A proline near the start of a helix, flanked by methionine and leucine side chains, marks this site on PurS, a phosphoribosylformylglycinamidine synthase subunit from a candidate division WOR-3 bacterium. A 93-residue minibinder meets it with its first and third helices.

Target sequence: MPDFRVSVIVRMREDLPEPQGMALEKVLKRLGYDKIREIRVGKVIEFNASGESKEEVKKVVENLAKSIFSNPVIEDFEIRIEEQ

Starting binder: DEEKEDLLEIYRVIKKLIRLLLEEVSDSDGSEELREIEEKLEELMEAVKKNIKKVEEGEIDDNDFDKIFELYNKINQIASELQIEIVELEASQ

All structures and outcomes here are computed by a predictive model, not measured. Changes are always to the binder, and each variant is built on and compared with the working design, the best so far.

## Variant 1

Binder D1, in a loop, has no steady target contact, while K16 on helix 1 grazes target L16. What is your call on D1S+K16Y: keep, cut, or indifferent?

Result: Keep; predicted binding improves, and both changes carry forward. Y16 rests against target L16, and binder F65 gains contact with target K26. Since S1 makes no steady contact, the ring covering a leucine is the likelier cause, though it is not tested alone.

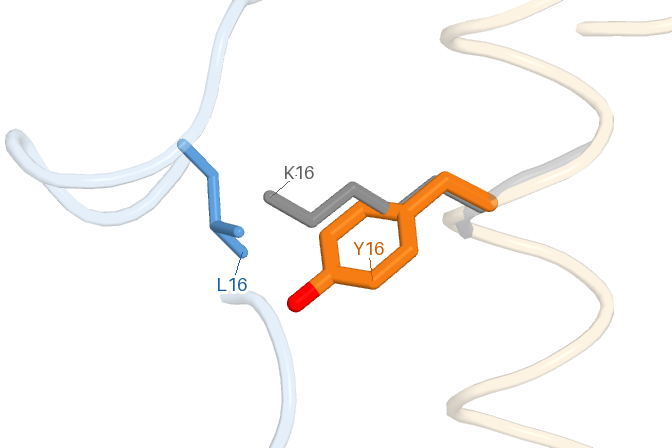
K16Y beside target L16, with the old side chain gray, the new one orange and target residues blue. Dashes in these pictures mark polar contacts in a single prediction; only those that persist from model to model count as bonds in the text.

## Variant 2

On helix 3, binder Y72 touches target M12, E18, P19 and Q20 and hydrogen-bonds to E18. Binder Q83 hydrogen-bonds to the target's S67 backbone and touches its N71 and P72. Is predicted binding enhanced by Y72L+Q83Y?

Result: No, it is greatly diminished, and the binder cannot be placed reliably. Losing either set of hydrogen bonds could be responsible.

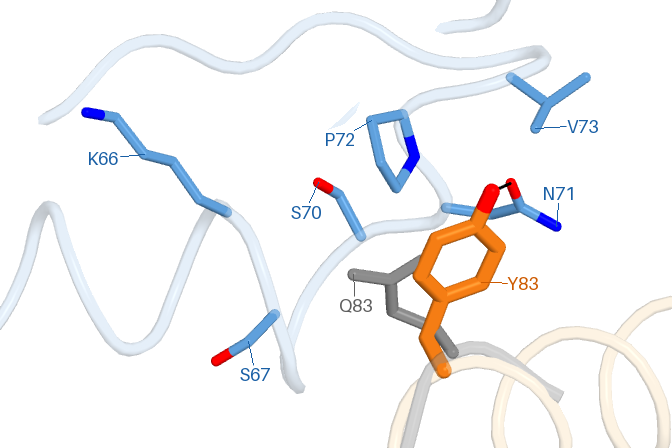
Q83Y among target S67, N71, P72 and their neighbors.

## Variant 3

Also on helix 3, binder F65 spans target A23, K26, V27 and R30, while A79 meets target N71 through packing and a backbone hydrogen bond. How does F65M+A79Q change predicted binding?

Result: It sharply erodes predicted binding. M65 retains only target A23; Q79 touches target N71 and I74 and hydrogen-bonds to E75. Binder L20 and Q83 gain contacts, but I10 and Y72 lose some around target P19. The longer glutamine may shift the binder, although the lost ring could also matter.

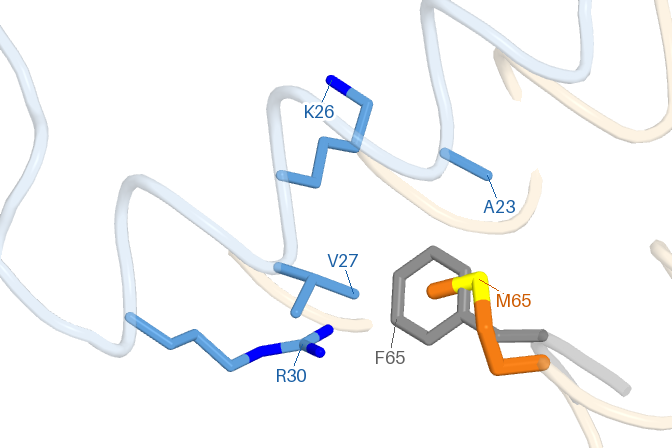
F65M opposite target A23, K26, V27 and R30.

## Variant 4

Binder I60 sits in a loop without steady target contact. Keep, cut, or indifferent for I60V?

Result: Indifferent; predicted binding is flat, so I60 stays. Valine also lies clear of the target, which probably explains why one carbon less matters little.

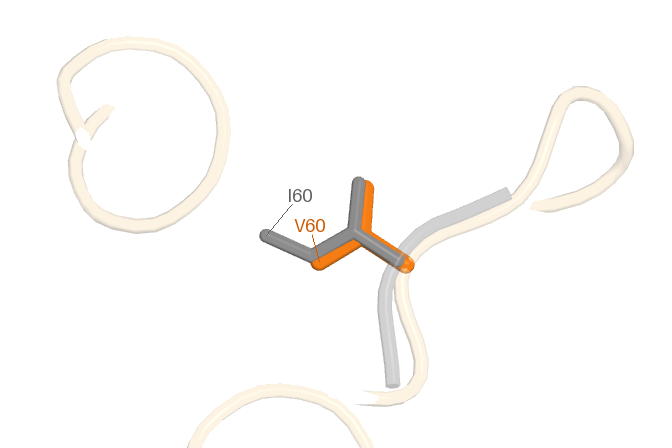
I60V, with no target residue near enough to draw.

## Variant 5

Binder I10 on helix 1 nestles against target P19, M22 and A23. Does I10V enhance predicted binding?

Result: No, it is diminished. V10 keeps target P19 and M22 but trades A23 for K26. In this design, the smaller side chain may fill the nonpolar patch less well.

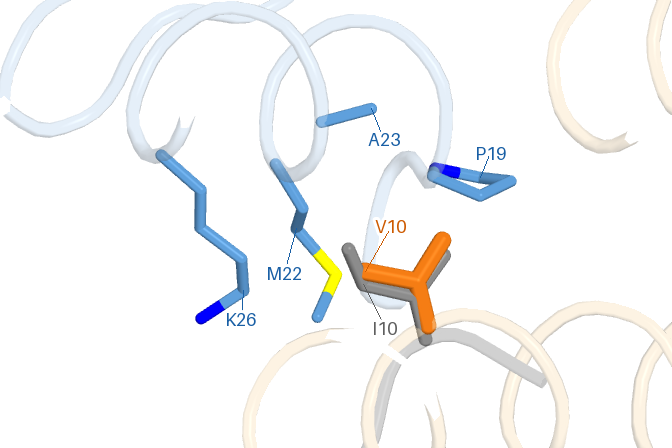
I10V near target P19, M22, A23 and K26.

## Variant 6

Binder Y16 covers target L16, and binder F65 lies across target A23, K26, V27 and R30. Briefly, what does Y16L+F65L do to modelled binding?

Result: It leaves modelled binding about as is and is not adopted. The new L16 only brushes target L16, and L65 retains just target A23. Binder E9 loses its salt bridge to target K26, while binder L20 gains target I74. These contacts do not readily explain the level outcome.

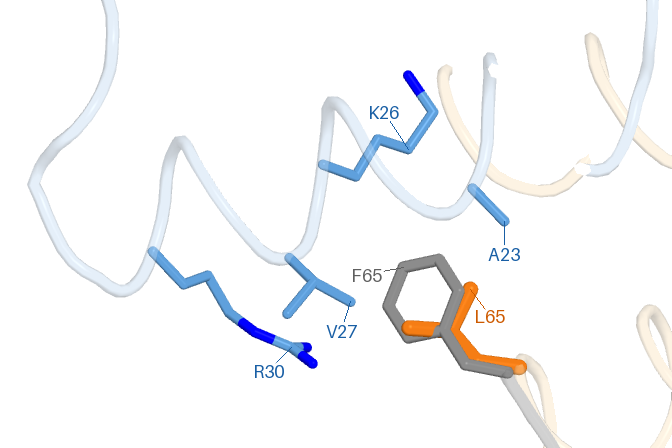
F65L facing target A23, K26, V27 and R30.

## Variant 7

On helix 1, binder E9 touches target M22 and pairs with the charge of K26, while binder L21 skims target N71 and I74. Would you keep, cut, or be indifferent to E9G+L21V?

Result: Cut; predicted binding worsens greatly, with no dependable arrangement of the complex. Glycine removes the salt bridge and tends to loosen helices, a plausible cause, though valine may contribute.

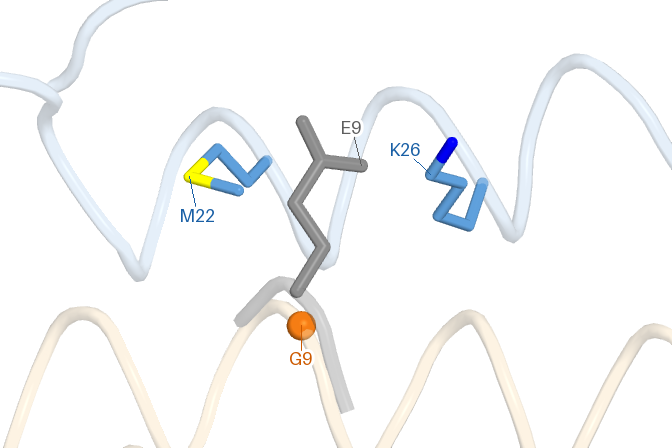
E9G beside target M22 and K26.

## Variant 8

Binder Y72 contacts target M12, E18, P19 and Q20, and V87, late in helix 3, contacts target S67 and I68. Is binding expected to be enhanced by Y72R+V87S?

Result: No, the prediction is essentially unaltered, and neither change is retained. R72 forms a salt bridge with target E18 and still touches P19 and Q20; S87 hydrogen-bonds to the target's S67 backbone. New polar contacts may offset the loss of packing against target M12 and I68 and of binder E9's salt bridge.

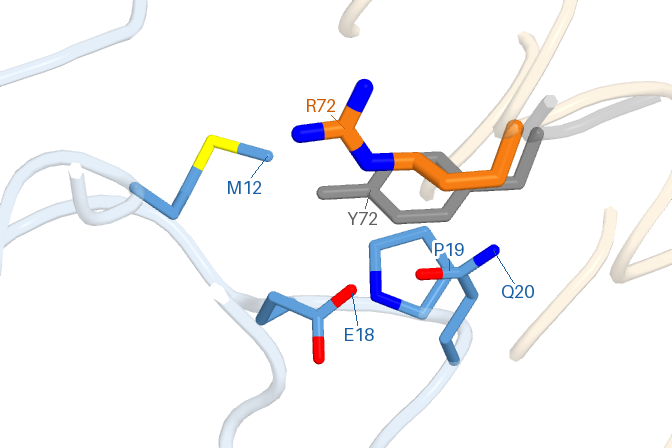
Y72R with target M12, E18, P19 and Q20.

## Variant 9

Binder Q83 bonds to the target's S67 backbone, and V87, a helical turn away, touches target S67 and I68. How does Q83Y+V87Y alter predicted binding?

Result: It severely erodes predicted binding, leaving no trustworthy pose. Two bulky rings may crowd this region while sacrificing glutamine's hydrogen bond.

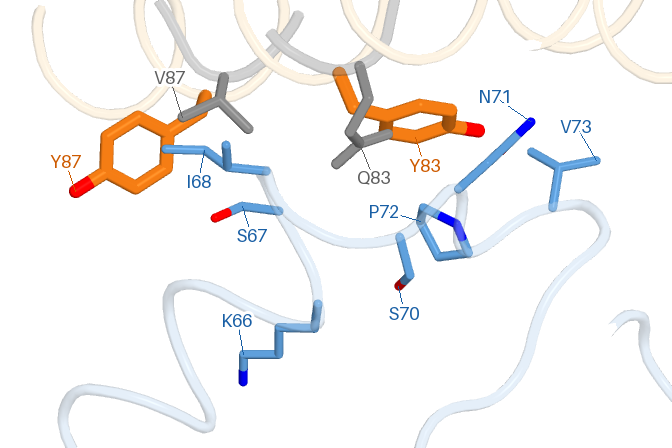
Q83Y+V87Y around target S67, I68, N71 and P72.

## Variant 10

Binder V13 on helix 1 sits against target P17, P19 and M22, and binder Q83 against target S67, N71 and P72. Make a call on V13S+Q83L: keep, cut, or indifferent?

Result: Cut; computed binding is far worse, and the binder's placement is uncertain. Serine brings a hydroxyl to a nonpolar patch, and leucine's side chain cannot hydrogen-bond; either could hurt.

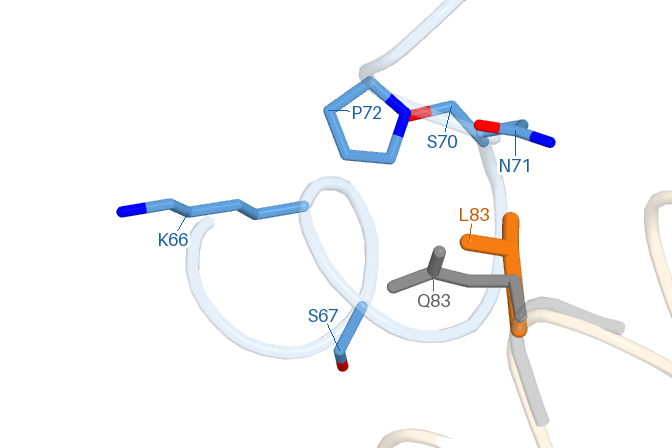
Q83L near target S67, N71 and P72.

## Variant 11

On helix 1, binder L17 covers target M12 and P19, and binder L20 meets target L16. Is modelled binding enhanced by L17N+L20D?

Result: No, it is heavily diminished, and no convincing complex emerges. Polar side chains probably pay to shed water here without finding partners on the hydrophobic surface.

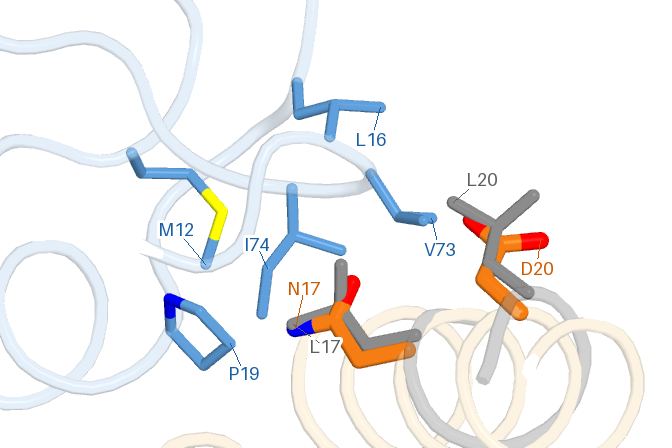
L17N+L20D with target M12, L16, P19, V73 and I74.

## Variant 12

Binder V87 leans on target S67 and I68. In brief, how does V87T change predicted binding?

Result: It boosts predicted binding and joins the working design. T87 keeps both contacts and adds a hydrogen bond to the target's S67 backbone. Binder Q83 gains one to the target's K66 backbone, while binder F65 loses target K26. Threonine seems to combine serine's hydroxyl with valine's packing, whereas the serine in variant 8 misses target I68.

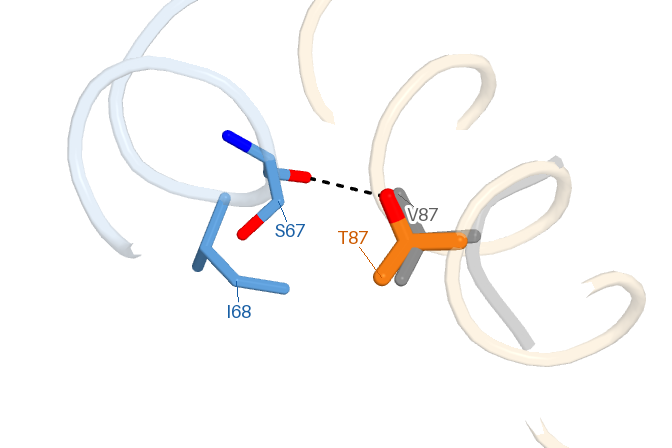
V87T beside target S67 and I68.

## Variant 13

Binder V13 touches target P17, P19 and M22, and binder Q83 now bonds to the backbone of target K66 and S67. Keep, cut, or indifferent for V13M+Q83L?

Result: Cut; predicted binding worsens drastically, without a reliable pose. Methionine may be too large, but every variant replacing Q83 fares very badly. That implicates its backbone hydrogen bonding, although Q83 is never changed alone.

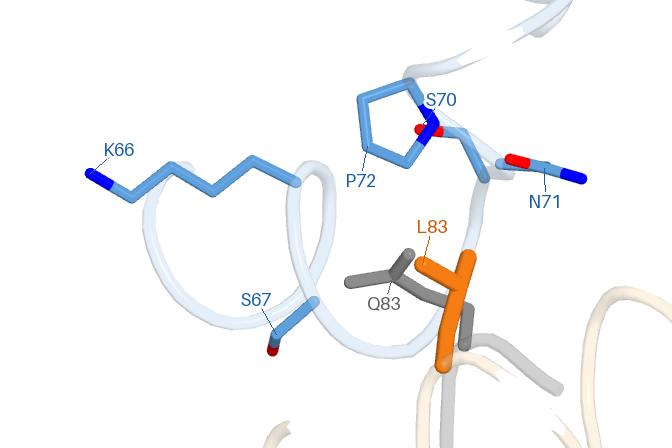
Q83L among target K66, S67, S70, N71 and P72.

## Variant 14

Binder E9 lies against target M22 and forms a salt bridge with target K26. Does E9Y enhance computed binding?

Result: No, it is diminished. Y9 keeps target M22 but cannot pair with the lysine's charge. That loss may contribute, yet variants 6 and 8 lose the bridge without a net penalty, so the ring itself or the missing negative charge may also matter.

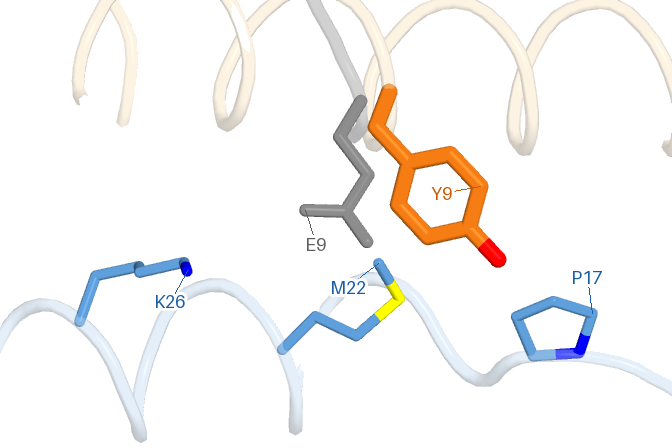
E9Y near target P17, M22 and K26.

## Variant 15

Binder V13 contacts target P17, P19 and M22; farther along helix 1, E24 hydrogen-bonds to target N71 and touches V73. What does V13A+E24Q do to predicted binding?

Result: It boosts predicted binding, and both changes enter the working design. A13 keeps target P17 and M22, and Q24 preserves glutamate's contacts. Binder Y16 gains target P17 and binder L17 gains target L16, while binder F65 and Q83 shed some contacts. Small, helix-favoring alanine may let helix 1 settle closer, but removing the charge at position 24 could equally help.

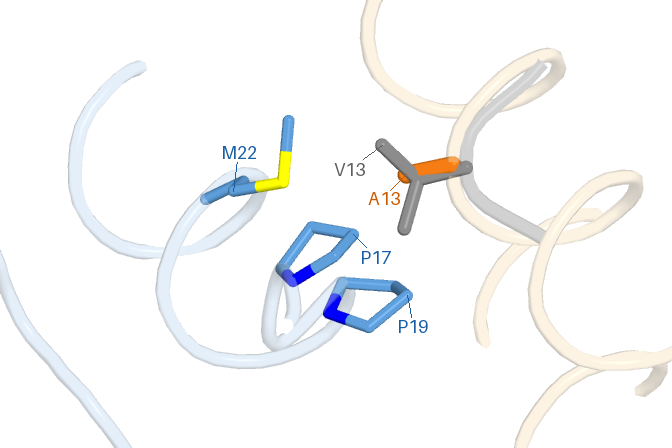
V13A against target P17, P19 and M22.

## Variant 16

Binder I10 touches target P19, M22 and A23, while I78 on helix 3 has no steady target contact. Your call on I10V+I78L: keep, cut, or indifferent?

Result: Indifferent; predicted binding is flat, and the working design stands. V10 holds all three contacts and adds target K26, while L78 stays out of the interface. Binder E2, E3 and F65 also gain contacts. Retaining target A23 may explain the contrast with variant 5, suggesting that valine's cost depends on its surroundings.

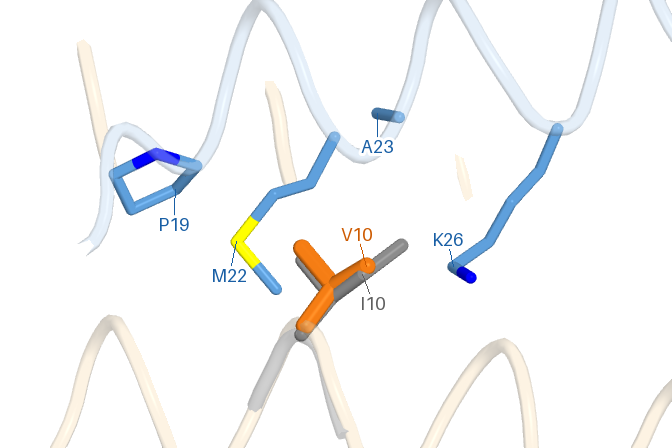
I10V with target P19, M22, A23 and K26.

## The final design

The best design is variant 15, carrying D1S+V13A+K16Y+E24Q+V87T. Its predicted binding is far better than the starting binder's, and its interface is modelled with confidence.

Final binder: SEEKEDLLEIYRAIKYLIRLLLEQVSDSDGSEELREIEEKLEELMEAVKKNIKKVEEGEIDDNDFDKIFELYNKINQIASELQIEITELEASQ

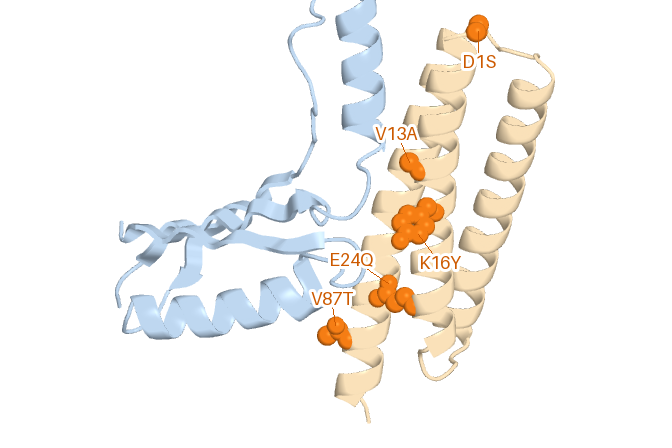
The final complex, with the target pale blue, the binder pale orange and side chains that differ from the start as orange spheres.

## What this target wants

The predictions favor hydrophobic cover over target M12, L16, P17, P19 and M22. Binder I10, L17 and L20 supply it, with a small alanine at 13 and tyrosine at 16. At the edge, acidic binder E3, D6 and E9 pair with target R30 and K26.

Around target S67 to N71, they favor hydrogen-bonding side chains: glutamine at binder 24 and 83, and threonine at 87, the only improvement isolated by a single change. Binder F65, F69 and Y72 add aromatic packing, although leucine at 65 and arginine at 72 are tolerated in the pairs tried.

The predictions argue against replacing binder Q83 or E9, putting polar residues at 13, 17 or 20, and adding bulk at 79 or 87. Most of these warnings rest on paired changes, so blame for any one position remains an inference.